The target is a DNA-binding protein from Bacillota.

Target sequence: MGYMTANQASKKWNISQRRVQILCSENRIKGTFKLGEAWAIPENAEKPEDNRKVKKQNENKSKRH

Starting antibody Fv, numbered sequentially along each chain: VH: QVQLVQSGAEVKKPGSSVKVSCKASGYTFTRHFMNWVRQAPGQGLEYLGIIDPKVGYINYNEKFKGRVTITADKSTSTAYMELSSLRSEDTAVYYCARDGSSSPSPDNAILVWGQGTMVTVSS VL: DVVMTQSPLSLPVTLGQPASISCRSSQSLLLSDGDNLLYWFQQRPGQSPRRLIYQASNRDSGVPDRFSGSGSGTDFTLKISRVEAEDVGVYYCMQSLVYPDTFGQGTKLEIK

Backbone model:
């Protein structure tokens, strides 16, 4: 299994490198571990769900009649 | 109330080092990244680097790599920036700056600034 | 590094009149979710910077509604609908998509 850096993940997922680092720090990327001062992220890892989208969908449901 | 209180002004000779502290209060220190930015007199803002105090992840601006060391002490909620091999062009105000909240909507950029620390490198 | 270019660098404005500051990035700041990772800061004389706008168009808490941000991709604008005396200072755009964060050169707003 291959691994990618936070920079590579940010390009693959079209999110900021800062966002990738936060996701790693919060243990939200499956199979990721810290290697020295860097994160090793599985190349086949899925982009974590965007909590803004989930919250917005729930708000829309509660505003239905 | 979120506060970032920095150490006092310093006057240094060329070739020496300076270490600036940034004491954080009013929030959970490990939940936000801490940035360092400097500003030479009458000039713009220049980014130095960032630390994740929870896990010790650090990213330096390559321009300063090898001269800048960023650290954090979780027990005192204090971030540090040390600049070595000082030159006259390092004379600047040095700021610590905390990121915004990452949840529920990620605000992954500088929001809260310290008061700044003037570092003067005299020839 | 992403280069941020501001225009104008000096902006004298009559009190009560609108002001507009342009910021251009050397690469797109637009993410697939529609967010632009572009930020605006105000630095009043002798003070630390203060964030005004996050993600191109969102005002931070406590920022007067006369400030607005717009734009997408590589071209962004900060507007002040009616300039007040307290708006004197230097305005910076910043990108936070790619390390290191980079700032524009600054725009010095003055009352003429």

All structures and binding outcomes here were predicted by computation, and none was measured experimentally.

Light Y99→T was predicted to bind worse than the starting design, which served as the initial reference. The tyrosine, in CDR-L3, had rested against target Q17 and R18. Threonine is much shorter and may have left that surface uncovered, but the variant could not be placed reliably on the target, so its contacts were unknown.

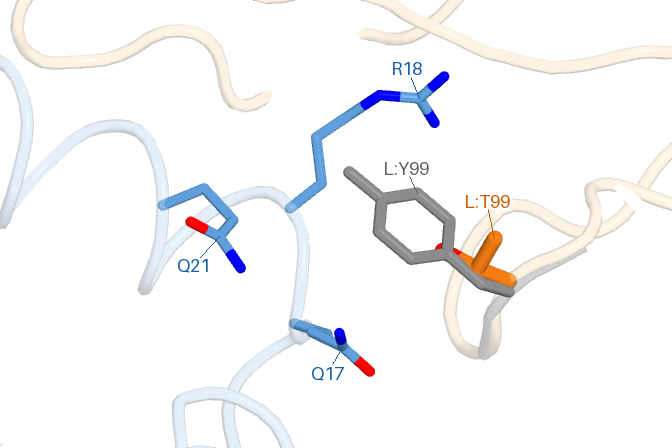
Light Y99→T is overlaid on the reference pose, with the old side chain in gray, the new one in orange and target Q17, R18 and Q21 in blue. Only one of the repeated predictions is pictured each time, with dashes for its possible hydrogen bonds; only those that persist from model to model count as bonds in the text.

Light S32→L + light D35→Q, both in CDR-L1, was predicted to be neutral. The serine had only grazed target W13, N14 and K47, whereas the leucine packed against target N14. The glutamine, being uncharged, gave up the aspartate's salt bridge to target R52. A gain and a loss may have cancelled, or neither may have mattered much. The reference stayed the same.

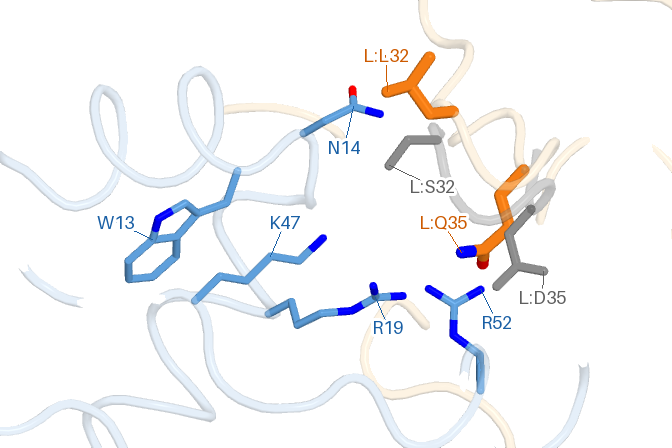
Light S32→L + light D35→Q is shown with target W13, N14, R19, K47 and R52.

Light Y99→D was predicted to impair binding and was not kept. As with threonine, the ring that had covered target Q17 and R18 was gone, and no dependable pose emerged. A negative charge near an arginine can look attractive, but here it apparently did not make up for the tyrosine's packing.

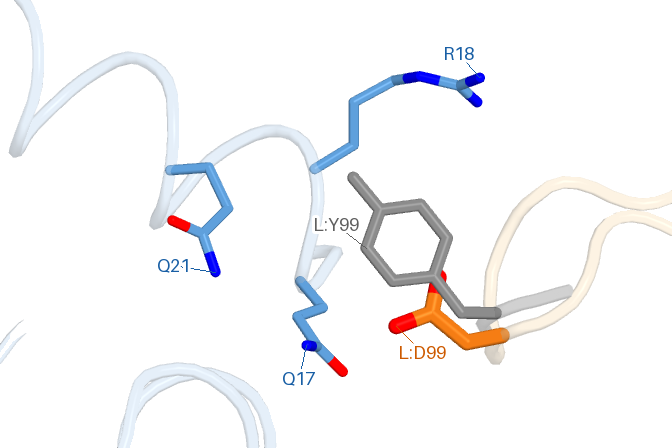
Light Y99→D is overlaid on the reference pose beside target Q17, R18 and Q21.

Light V98→D was predicted to improve binding, and this variant became the reference. The valine, in CDR-L3, had made no lasting contact with the target, while the aspartate formed a salt bridge with target K11. Elsewhere, heavy D107 gained packing against target R19, and the backbone of heavy N108 lost a hydrogen bond to target R18. The likeliest source of the benefit was the new charge pair, made from a previously idle position.

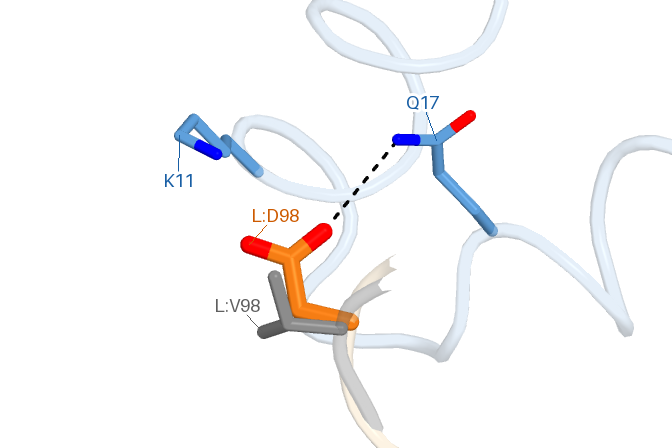
Light V98→D is shown with target K11 and Q17.

Heavy D99→W was predicted to be severely damaging and was discarded. This CDR-H3 aspartate had formed a salt bridge with target R18, an arginine held by residues from both chains. Tryptophan removed the charge and added a large ring, probably crowding the site, although the resulting pose was too uncertain to show this.

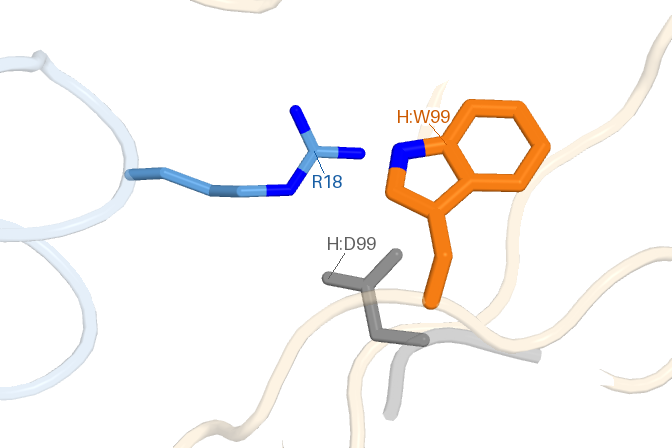
Heavy D99→W is overlaid on the reference pose next to target R18.

With heavy Y57→K + light L97→S, the antibody was predicted to bind far worse, so the reference stood. The CDR-H2 tyrosine had packed against target Q21 and hydrogen-bonded to it, while the CDR-L3 leucine had only brushed target S16 and Q17. The variant had no reliable pose. Losing the tyrosine's contacts, or bringing a positive charge near target K34, could have been responsible, but the effects of the two swaps could not be separated.

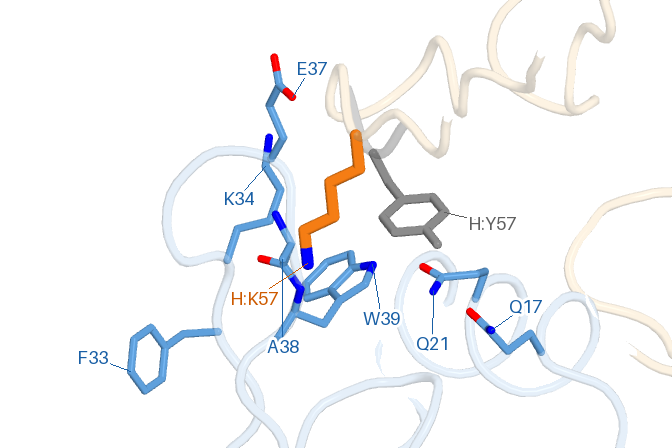
Heavy Y57→K is overlaid on the reference pose among target Q17, Q21, K34, E37 and W39.

Light D101→Y was predicted to diminish binding. The CDR-L3 aspartate had supplied another salt bridge to target R18, which the tyrosine hardly touched. Heavy N35 also lost its hydrogen bond to that arginine, and heavy D107 lost its packing against target R19. In return, heavy Y57 settled against target A38 and W39, and the backbone of heavy P106 bonded to target R18. These gains apparently did not offset the loss of an acidic partner for the arginine, and the swap was dropped.

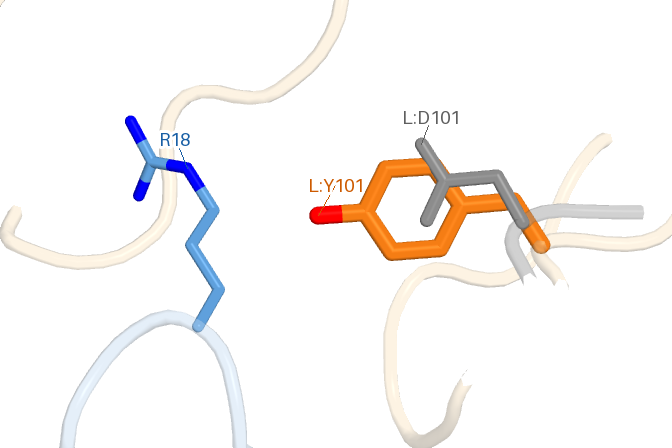
Light D101→Y is shown with target R18.

Heavy S102→P + light L31→D was predicted to boost binding greatly, and both swaps entered the reference. In CDR-H3, the serine had had no stable contact, and the proline lightly touched target I22. In CDR-L1, the leucine had packed against target I15, while the aspartate only skimmed target N14 and I15.

Those local contacts did not explain so large a gain, but the surroundings also shifted. Heavy I50 packed against target R18, the backbone of light L30 bonded to target N14, and heavy D52 moved its hydrogen bond from target S25 to Q21. Heavy K54 lost its bond to the backbone of target S25, and heavy V55 came away from target W39. Proline restricts a loop's backbone, so a better-seated antibody is one possible reading, though neither swap could be credited alone.

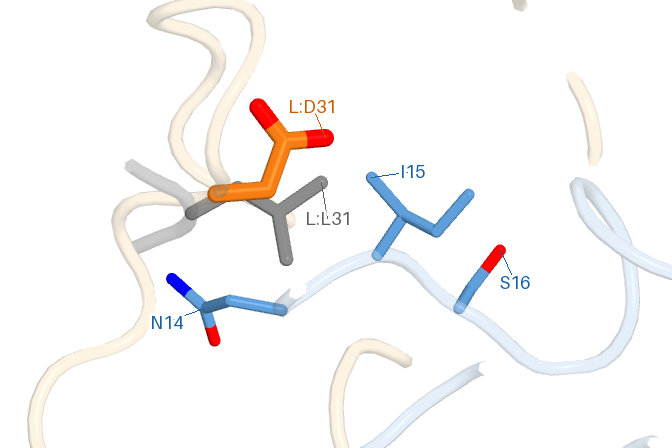
Light L31→D is shown with target N14, I15 and S16.

Heavy I58→K left predicted binding about the same and was not adopted. The CDR-H2 isoleucine had packed against target E37, and the lysine formed a salt bridge with that same loop residue. Charged groups must shed water to pair, which may be why the bridge was worth no more than the packing it replaced.

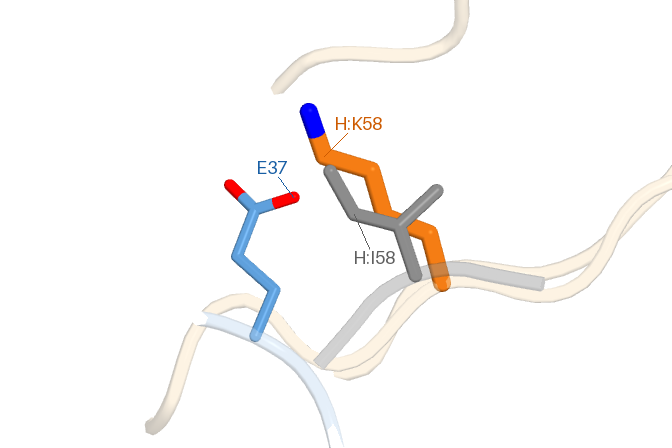
Heavy I58→K is shown with target E37.

Heavy I58→N + heavy D99→Y + heavy N108→Y was predicted to be strongly deleterious, and none of the swaps was kept. The new asparagine barely reached target E37, where isoleucine had packed. Heavy Y99 lay against target R18 and I22 but offered the arginine a hydrogen bond in place of a salt bridge. Heavy Y108, replacing a CDR-H3 residue that had no steady partner, packed against target R19 and I22. Hydrogen bonds from CDR-H2 rearranged, and light S32 lost contacts with target N14 and K47. Given the earlier tryptophan result, the missing charge at heavy position 99 was a plausible cause, though this variant did not isolate it.

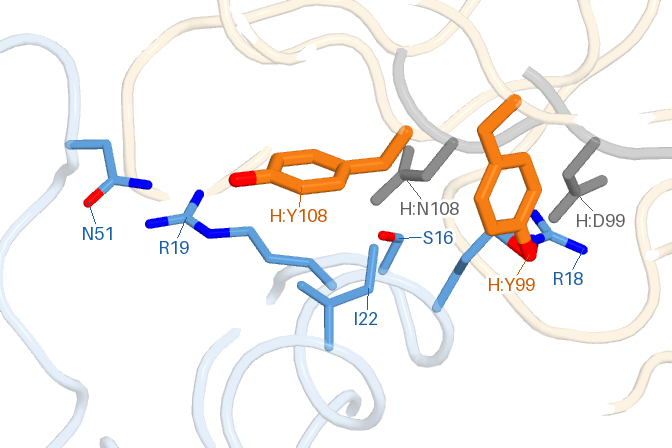
Heavy D99→Y + heavy N108→Y is shown with target S16, R18, R19, I22 and N51.

Heavy Y57→M + heavy S103→R + heavy P106→Y was predicted to be advantageous and became the new reference. Heavy Y57 had by then been hydrogen-bonded to target Q17 and packed against target Q21 and W39, whereas the flexible methionine lay along target K34, E37, A38 and W39. In CDR-H3, the arginine replaced an unengaged serine and formed a salt bridge with target E26, albeit close to the like charge of target R28.

Heavy P106 had packed only against target R52. The larger tyrosine covered target R19, D50 and R52 and hydrogen-bonded to target D50 and the backbone of target N51. Heavy N108 gained a bond to target R19, while heavy D52 lost its bond to target Q21 and heavy V55 its packing against target K34. Each new side chain made plausible contacts, so the credit belonged to the set.

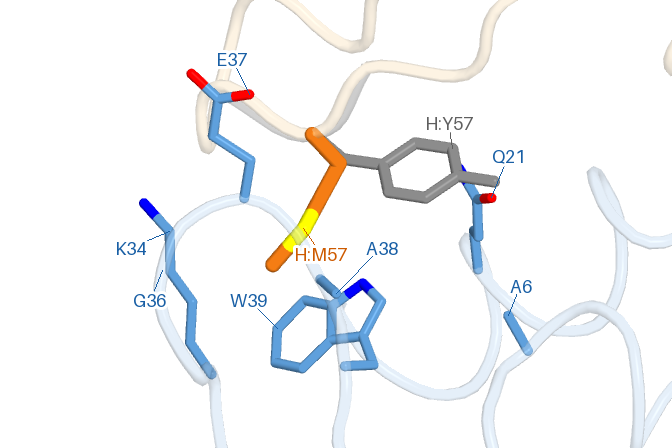
Heavy Y57→M is shown with target Q21, K34, E37, A38 and W39.

Light L97→G + light Y99→F was predicted to be tolerated, with no gain to carry forward. The leucine's packing against target I15 and the tyrosine's against target Q17 both faded to glancing contacts, and light S96 lost its hydrogen bond to target R18. These CDR-L3 contacts seemed dispensable in this reference.

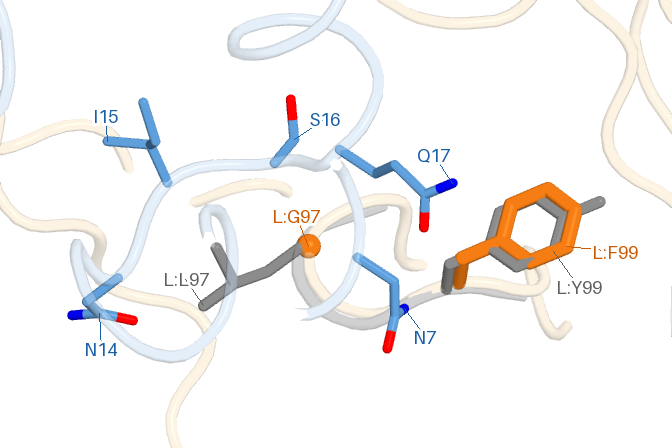
Light L97→G + light Y99→F is shown with target N7, N14, I15, S16 and Q17.

Heavy K54→N made no appreciable difference to predicted binding, and the reference was retained. The CDR-H2 lysine had only just reached target S25, so there was probably little to lose when the asparagine made no lasting contact. The hydrogen bond from heavy N108 to target R19 also disappeared without evident cost.

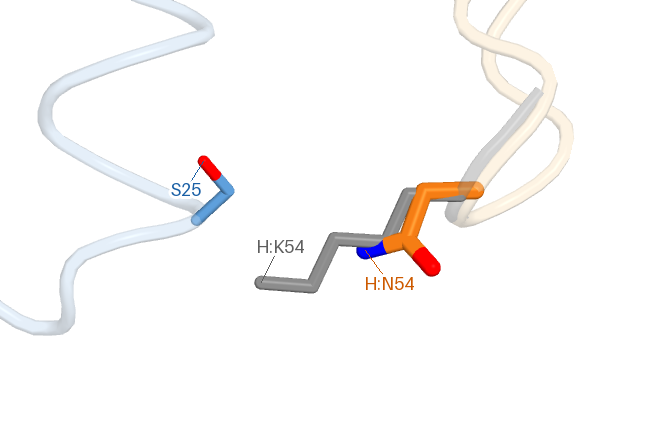
Heavy K54→N is shown with target S25.

Heavy I50→F was predicted to be neutral and was set aside. The CDR-H2 isoleucine had packed against target R18, and the phenylalanine preserved that contact while extending to target Q21. Heavy N59, however, lost its hydrogen bond to target Q17. Either hydrophobic side chain seemed adequate beside the arginine.

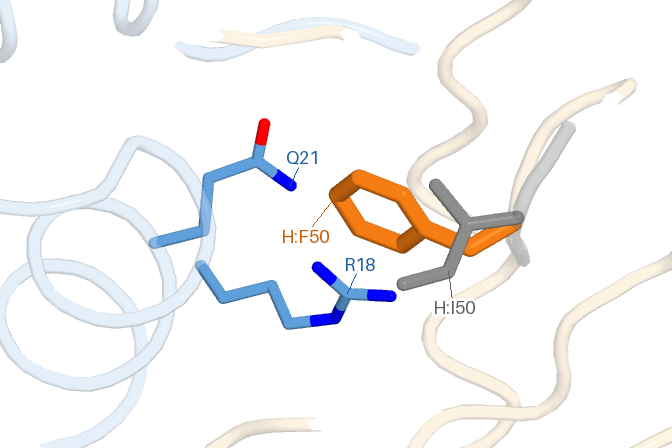
Heavy I50→F is shown with target R18 and Q21.

Heavy Y106→N + heavy N108→Q was predicted to bind about as well as the reference and did not replace it. The new asparagine kept the tyrosine's packing against target R19 and R52 and its bond to target D50, though not the bond to target N51. The glutamine still packed against target R18 and I22, exchanged a hydrogen bond to target R19 for packing, and bonded to target R18 through its own backbone. Light S32 lost its packing against target N14. Most partners were preserved, suggesting that this combination did not need a ring at heavy position 106.

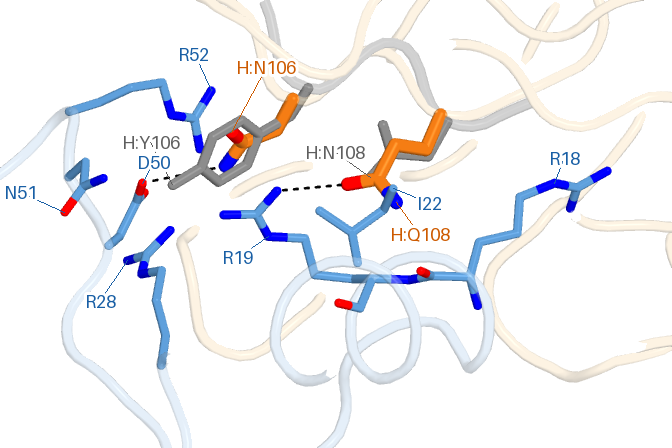
Heavy Y106→N + heavy N108→Q is shown with target R18, R19, I22, D50, N51 and R52.

Light Y99→N was predicted to be tolerated but was not taken up. Where the tyrosine had packed against target Q17, the asparagine only brushed target N7 and Q17. Small polar replacements had been predicted to hurt in the starting design, where the tyrosine also lay against target R18. The position may have mattered less once the interface had shifted and gained other contacts, although asparagine itself was never tried in the starting design.

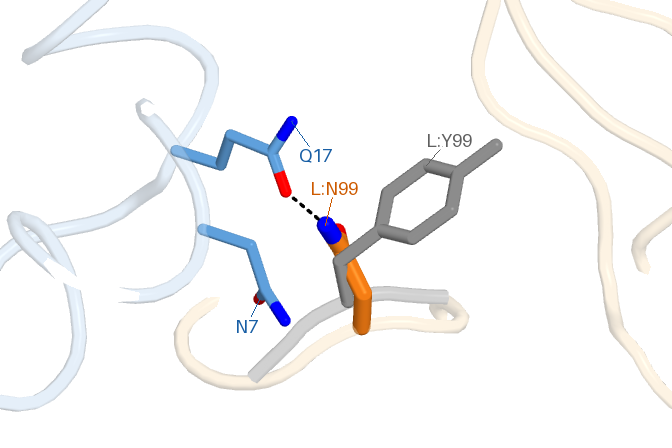
Light Y99→N is shown with target N7 and Q17.

The best design overall carried heavy Y57→M + heavy S102→P + heavy S103→R + heavy P106→Y + light L31→D + light V98→D. It was predicted to bind far better than the start, with a confidently modelled interface.

Final sequence: VH: QVQLVQSGAEVKKPGSSVKVSCKASGYTFTRHFMNWVRQAPGQGLEYLGIIDPKVGMINYNEKFKGRVTITADKSTSTAYMELSSLRSEDTAVYYCARDGSPRPSYDNAILVWGQGTMVTVSS VL: DVVMTQSPLSLPVTLGQPASISCRSSQSLLDSDGDNLLYWFQQRPGQSPRRLIYQASNRDSGVPDRFSGSGSGTDFTLKISRVEAEDVGVYYCMQSLDYPDTFGQGTKLEIK

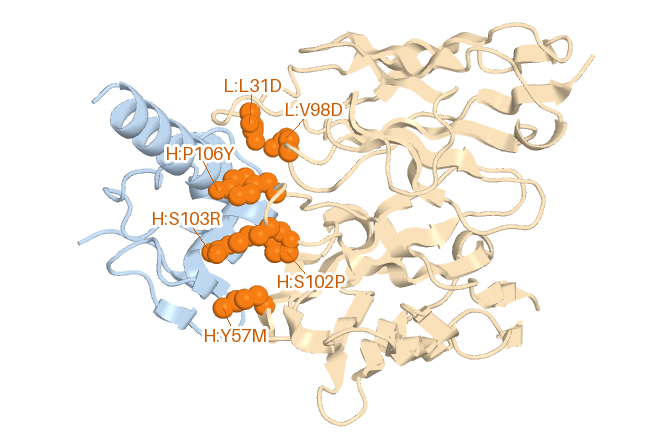
The whole final complex is shown with the target in pale blue, the antibody in pale orange and the side chains that differ from the start as orange spheres.

Above all, the predictions favored an acidic, polar pocket around target R18. Heavy D99 and light D101 supplied the salt bridges, heavy N35, heavy Y47 and light S96 added hydrogen bonds, and heavy F33 and I50 provided hydrophobic walls. Every variant that put an aromatic residue in place of either aspartate was predicted to bind worse, even when new contacts appeared.

Around that pocket, the predictions favored an acid at light position 98, facing target K11. They favored heavy P102 near target I22 together with light D31. As a set, they also favored a flexible hydrophobic residue at heavy position 57 against target A38 and W39, a positive charge at heavy position 103 opposite target E26, and a side chain at heavy position 106 that could pack against target R19 and R52 while hydrogen-bonding to target D50.

Heavy positions 50, 54 and 58 accepted the single swaps tried, without predicted gain. Light position 99 was permissive only in the improved design, which made tyrosine the safer choice. The changes to avoid were threonine or aspartate there, heavy K57 combined with light S97, and especially a bulky ring in place of either acid holding target R18.